# Editing a nanobody against a bacterial acyltransferase

The target was bacterial acyl-(acyl-carrier-protein)--UDP-N-acetylglucosamine O-acyltransferase.

Target sequence: MAYAHIAHDCVVGSNVIMANCATLAGHVEVDNYVIFGGLCAVHQFCRIGKYAFISGLTGIPKDVPPYIIAAGPRAKPYGLNVVGLERHNFSKEEILILKKAYRLLFRSSLPLNTSLKIIQEELEGKHIEELVDFITNSKRGICR

Starting nanobody, numbered sequentially rather than by an antibody scheme: EVQLVESGGGLVQAGGSLRLSCVASGITLSDDINAWYRQPPGNERDWVATIYSKGTLYADSVKGRFTVSRDNAKNTLYLQMNSLEPEDTATYYCWDLDDPIWGQGTLVTVSS

Backbone model:
Amino acid sequence: MAYAHIAHDCVVGSNVIMANCATLAGHVEVDNYVIFGGLCAVHQFCRIGKYAFISGLTGIPKDVPPYIIAAGPRAKPYGLNVVGLERHNFSKEEILILKKAYRLLFRSSLPLNTSLKIIQEELEGKHIEELVDFITNSKRGICR
Amino acid sequence: EVQLVESGGGLVQAGGSLRLSCVASGITLSDDINAWYRQPPGNERDWVATIYSKGTLYADSVKGRFTVSRDNAKNTLYLQMNSLEPEDTATYYCWDLDDPIWGQGTLVTVSS
Repeated sequence: MAYAHIAHDCVVGSNVIMANCATLAGHVEVDNYVIFGGLCAVHQFCRIGKYAFISGLTGIPKDVPPYIIAAGPRAKPYGLNVVGLERHNFSKEEILILKKAYRLLFRSSLPLNTSLKIIQEELEGKHIEELVDFITNSKRGICR
Repeated sequence: EVQLVESGGGLVQAGGSLRLSCVASGITLSDDINAWYRQPPGNERDWVATIYSKGTLYADSVKGRFTVSRDNAKNTLYLQMNSLEPEDTATYYCWDLDDPIWGQGTLVTVSS
């Protein structure tokens, strides 16, 4: 896309889409199937989880978990990226499980570690494992 | 329509006990994740306790004094509050993961 910029030492996965003027600072990691809206900016050393959708004009100061929509000048979660997941043939059951995880993480006001404990014990699946691994390995913390 | 109706609050002396109830309608509480929150006067809503398939979890401030439980036949969530302290004074709310709406709550006032 026109004027998209990827700074030094970034790692960009497969099937990533960057709209006009989307900008990654240095040492950014972008997993597979991430979509950036136009004029997004990602702070150095941030990680963007697979299947995330970054709305236009979004500033990203911290890690963005997989499967979510992030928006705003200091990115906040705006829900699960259901449209993107459906287009990539996630089953209705997989999406429902991810919605439960999303609610526990971002809509419950639980402490993060309490949310993760419940998710690991109550919800199953490869996508849940990836979500939990991403969050527990986040060094900068996640956008919340 | 989904509703969660809290009851059982009131005025109690420090050291006393109360049992709060939350009756659900329009949803079934069993096999879901339910929680109690409280909002002290002039403060934000705080998490108190959660019940889920693997057991129960409690905020540190209430651990050992409060117990969350469910009665599936009555579709009711309970909070047993023992050894109450003035700092437990708050409006108490129940919560369900699948339908995260708030009711009116039930006021608990703990006097010294």

All structures and binding effects described here were computed, not measured.

## Candidate 1: K54L

With K54L, predicted affinity for the target fell sharply. The binder's K54, in CDR2, had rested against target E121, whereas the leucine variant could not be placed reliably. Lysine may have suited this acidic neighbour, though no salt bridge was seen. The starting design remained the template.

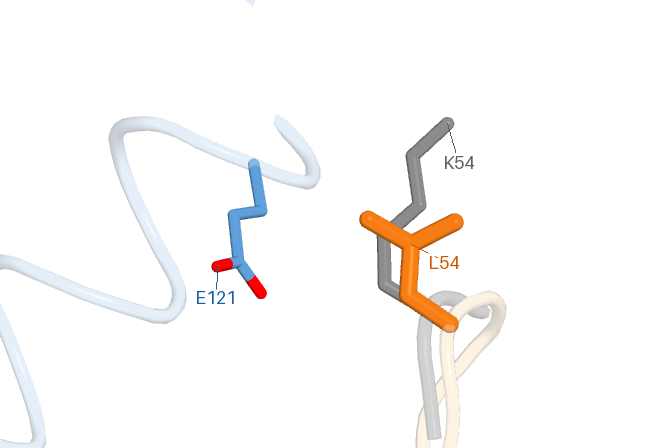
K54L beside target E121, with the old side chain in gray, the new one in orange and target residues in blue. The close-ups each come from a single predicted structure, whose polar contacts are dashed; some don't hold up in repeat predictions, and the text doesn't count them.

## Candidate 2: T50M

Next to the template, the T50M variant was predicted to bind about equally well. In CDR2, T50 had only grazed target L110 and I118. Methionine settled against L110 and binder Y52 reached target E122, but binder W47 lost target T114. These changes perhaps cancelled out, and the edit was dropped.

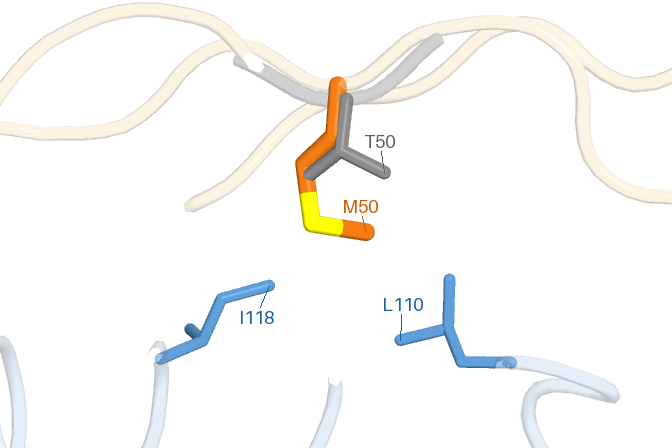
T50M with target L110 and I118.

## Candidate 3: T50F

Put simply, T50F made the modelled binder stick more tightly. Phenylalanine lay against both target L110 and I118, probably filling a hydrophobic space that threonine was too small to occupy. Binder Y52 again reached target E122, but that had also happened with methionine, so the ring was the likelier explanation. This became the template.

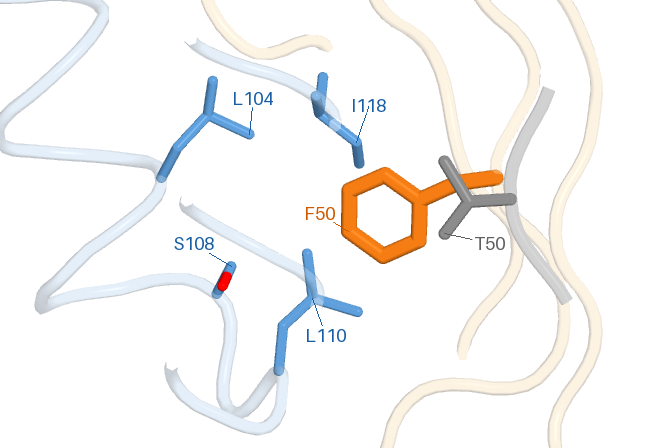
T50F with target L104, S108, L110 and I118.

## Candidate 4: L97E

For L97E, computed binding was lower. In CDR3, L97 had leaned on target K100, R103 and L104, with a backbone hydrogen bond to R103. Glutamate kept all of this and added a salt bridge to R103. Holding a charge against L104 may have cost more than the bridge repaid, and leucine stayed.

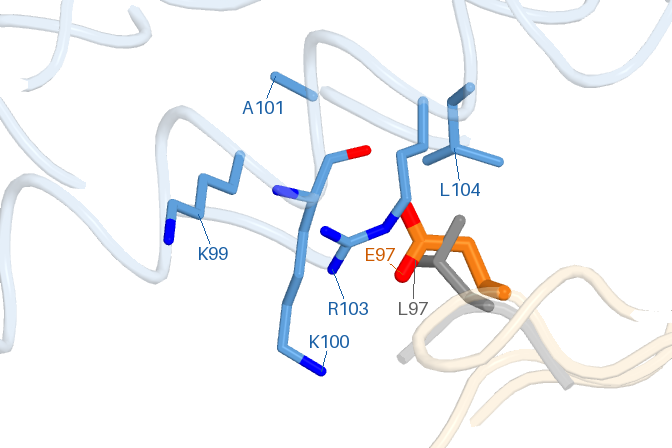
L97E with target K99, K100, A101, R103 and L104.

## Candidate 5: L97V

All told, the L97V variant was predicted to bind more strongly. Valine kept the contact with target K100 and the backbone bond to R103, but gave up leucine's packing against R103 and L104, so the contacts did not explain the gain. A side chain branched at the beta carbon may have steadied the loop. V97 joined F50 in the template.

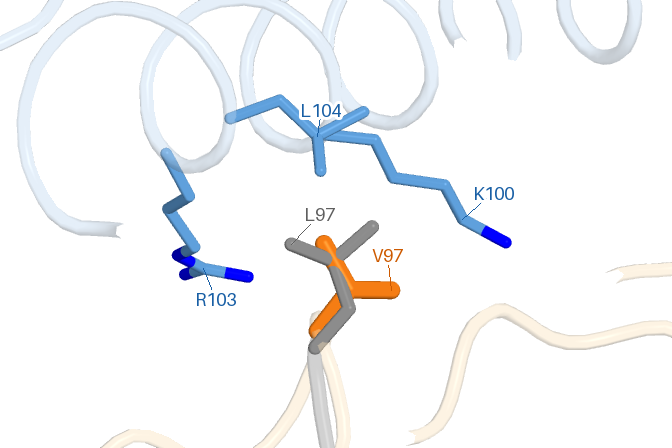
L97V with target K100, R103 and L104.

## Candidate 6: T28N

With T28N, expected affinity stayed about where it was. Neither threonine nor asparagine at this CDR1 position made lasting contact with the target, so the polar swap had little to act on. It was not kept.

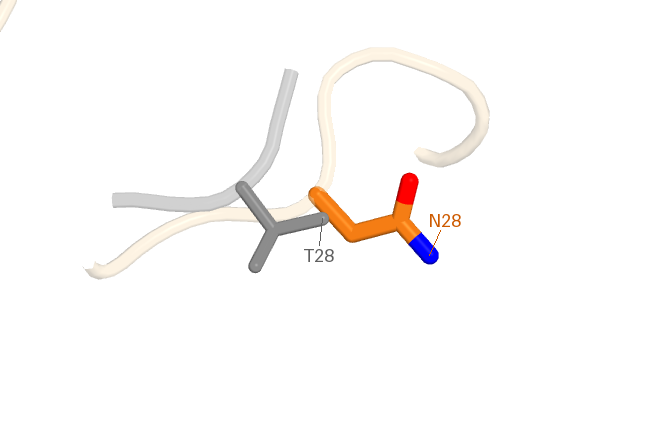
T28N, with no target residue near enough to draw.

## Candidate 7: V97Q

Compared with the template, the V97Q variant bound far worse in the prediction. Glutamine retained valine's contacts, touched target L104 and hydrogen-bonded to the backbone of target K100; binder K54 also bonded to the backbone of target E121. These additions gave no hint of the loss. As with glutamate, a polar tip may have been costly to bury, and V97 stayed.

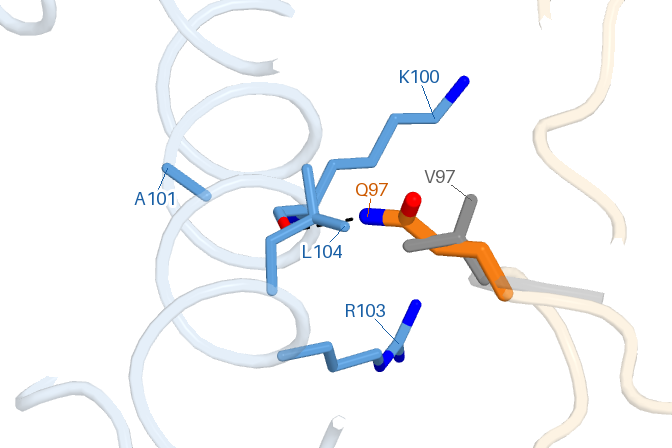
V97Q with target K100, A101, R103 and L104.

## Candidate 8: D98E

D98E left the modelled binder sticking much as before. In CDR3, D98 had formed salt bridges with target K100 and R103. The longer glutamate kept the K100 bridge, lay against target L96 and K100, and held R103 through a backbone hydrogen bond instead. Framework D46 also bonded to target S109. Either acid apparently suited this basic patch, and the template kept D98.

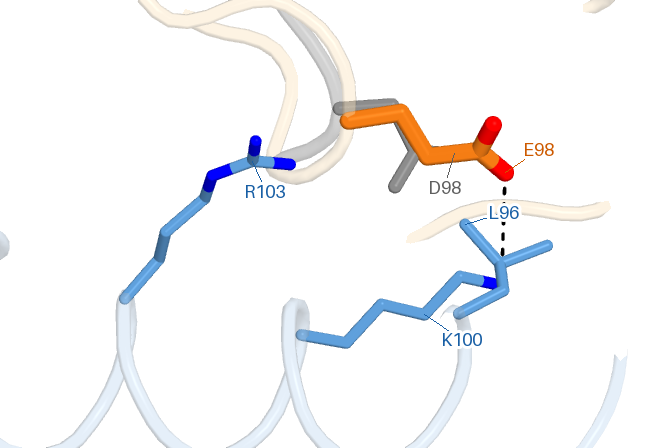
D98E with target L96, K100 and R103.

## Candidate 9: V97N

For V97N, predicted binding was lower. Asparagine kept the backbone bond to target R103 and leaned on that residue, but traded valine's packing against target K100 for a hydrogen bond to its backbone. A polar group again seemed a poor substitute for hydrocarbon here, and the edit was discarded.

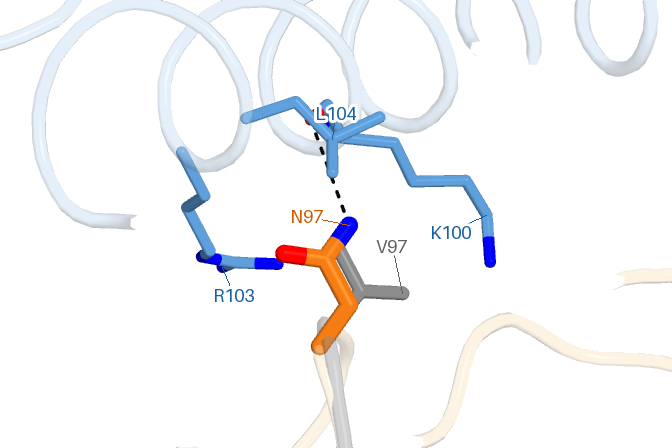
V97N with target K100, R103 and L104.

## Candidate 10: V97I

Overall, the V97I variant was computed to bind about as strongly as the template. Isoleucine added packing against target R103 and L104 to valine's contacts. Binder D46 gained a hydrogen bond to target S109, while binder D98 lost its bridge to R103. Since leucine had touched the same residues yet trailed valine, beta-branching looked more important than reach. V97 was retained.

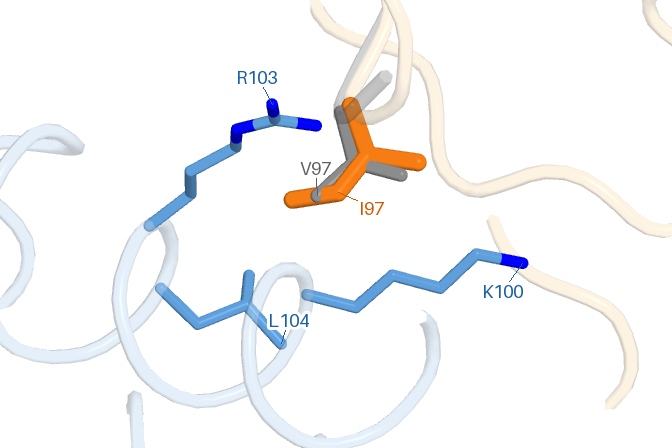
V97I with target K100, R103 and L104.

## Candidate 11: F50R

With F50R, predicted affinity dropped steeply. Phenylalanine had sat against target L110 and I118, while arginine yielded no trustworthy binding arrangement. This hydrophobic patch had accepted threonine and methionine and favoured phenylalanine, so burying a charge was the likely problem. F50 stayed.

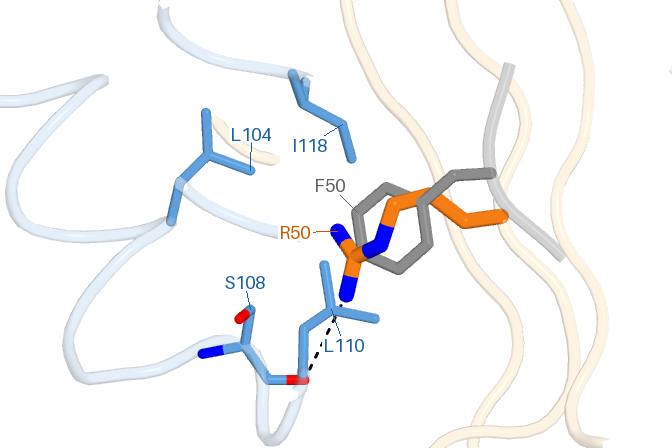
F50R with target L104, S108, L110 and I118.

## Candidate 12: I33N

Beside the template, the I33N variant was expected to bind much worse. In CDR1, I33 had rested on target L104 and E122; asparagine offered only a hydrogen bond to E122. Binder F50 and W95 picked up target L104 and S108 respectively, while binder D98 lost its bridge to target K100. The isoleucine's nonpolar cover was probably hard to replace, and I33 was kept.

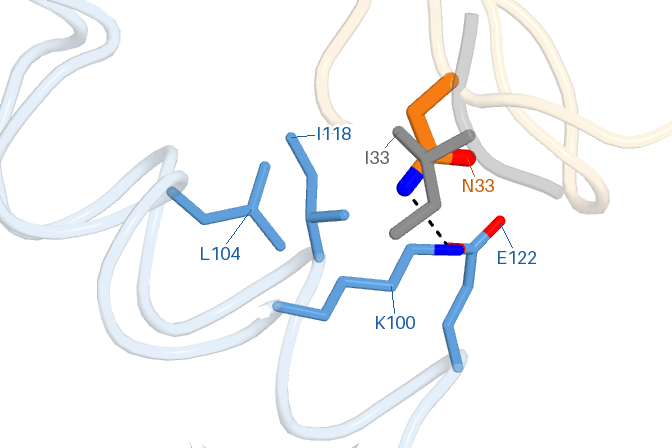
I33N with target K100, L104, I118 and E122.

## Candidate 13: D32A

In short, D32A left the binder's predicted grip about the same. Alanine removed the salt bridge from D32, in CDR1, to target K100 and made no lasting contact of its own. That bridge apparently contributed little, perhaps because binder D98 also paired with K100. The template was unchanged.

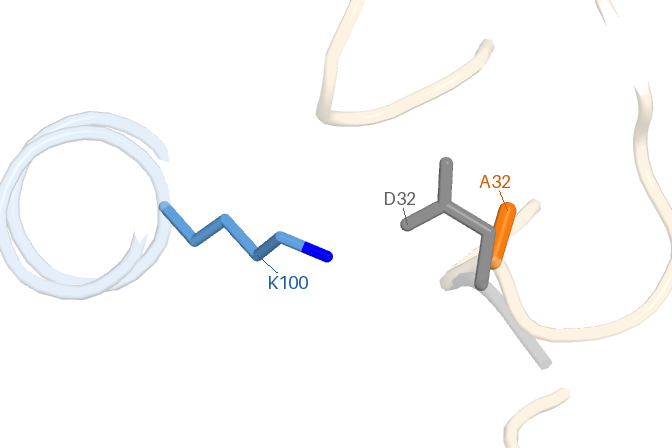
D32A with target K100.

## Candidate 14: V97P

For V97P, modelled binding was far lower. Proline kept the contact with target K100 and the backbone bond to R103, and also leaned on R103. However, binder D98 lost its bridge to K100, and framework W47 lost target P111. The rigid ring may have reshaped CDR3 and shifted the binder, so being nonpolar was evidently not enough. Valine remained.

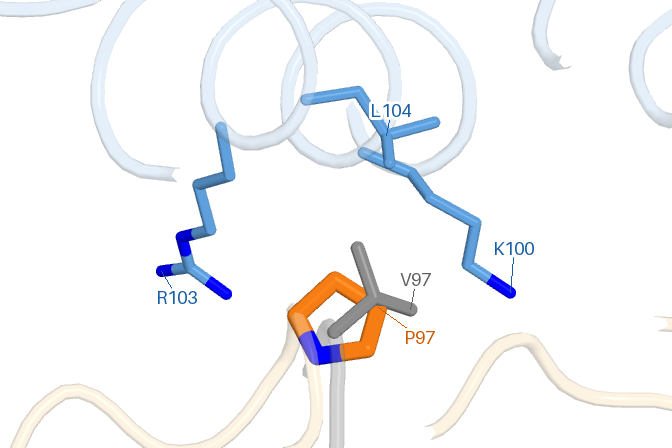
V97P with target K100, R103 and L104.

## Candidate 15: P100D

All told, the P100D variant was predicted to bind more strongly. The binder's P100, in CDR3, had made no persistent contact, whereas aspartate lay against target R103 and formed salt bridges with both R103 and R107.

Binder W95 gained contact with target R103 and S108, and binder D46 bonded to target S109. In exchange, binder D32 and V97 let go of target K100, and binder D98 lost its bridge to R103. Pairing with the arginines probably outweighed those losses, although removing proline may also have helped. This became the template.

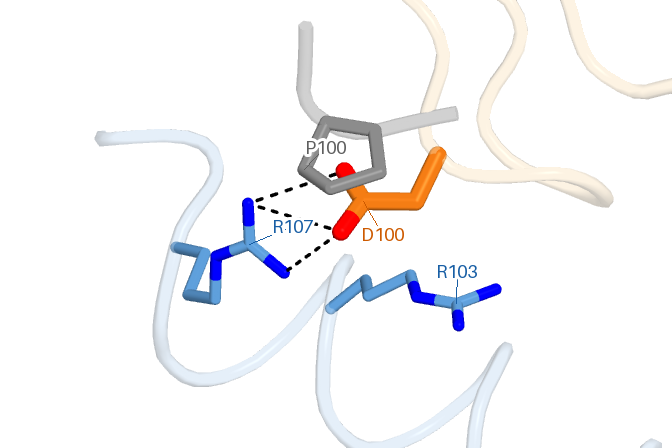
P100D with target R103 and R107.

## Candidate 16: L29I

With L29I, expected affinity held roughly steady. Neither side chain at this CDR1 position engaged the target consistently, and the edit was not carried forward.

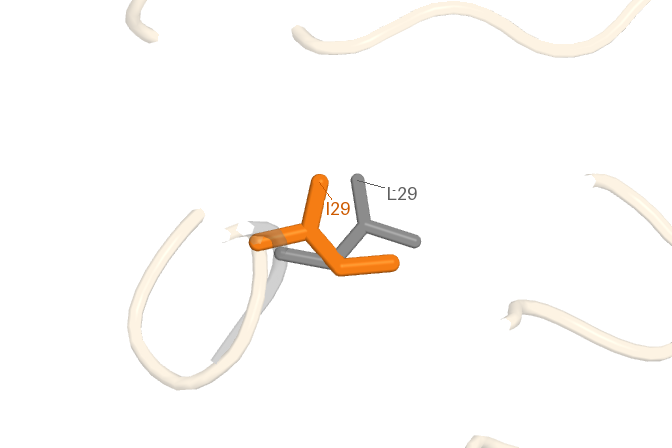
L29I, with no target residue close enough to show.

## What this target wants

The best design carried T50F/L97V/P100D. It was predicted to bind far better than the start, with a confidently modelled interface.

Final sequence: EVQLVESGGGLVQAGGSLRLSCVASGITLSDDINAWYRQPPGNERDWVAFIYSKGTLYADSVKGRFTVSRDNAKNTLYLQMNSLEPEDTATYYCWDVDDDIWGQGTLVTVSS

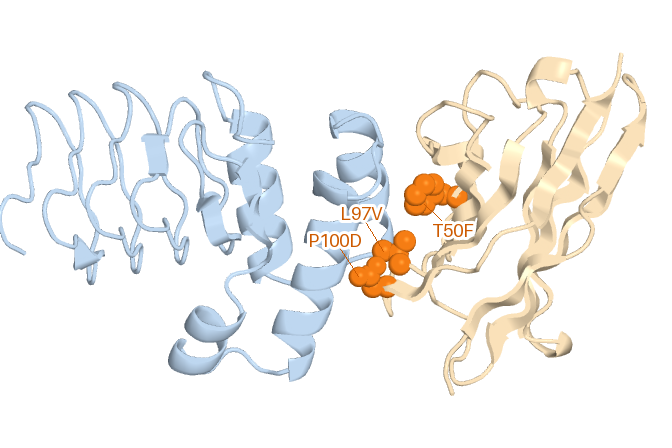
The final complex, with the target in pale blue, the binder in pale orange and the T50F/L97V/P100D side chains as orange spheres.

The predictions favoured nonpolar cover for target L104, L110 and I118, supplied by isoleucine at binder position 33 and an aromatic ring at 50. For the basic helix face bearing target K100, R103 and R107, they favoured acids at binder positions 98 and 100. Just before these, position 97 did best with beta-branched valine or isoleucine.

Other contacts came from residues that were never varied. Binder Y37 hydrogen-bonded to the backbone of target S108, D46 bonded to target S109, and W47 covered target L110 and P111. Binder W95 met target R103 and S108, L57 rested on target I118, and Y52 and S53 hydrogen-bonded to target E121 and E122 respectively.

The predictions argued against asparagine at binder position 33, arginine at 50, leucine in place of K54, and glutamate, amides or proline at 97. The edits tried at 28, 29 and 32 mattered little. A new salt bridge appeared to pay off when it came from a previously idle position, whereas polar bonds made at the expense of a nonpolar side chain came with weaker predicted binding.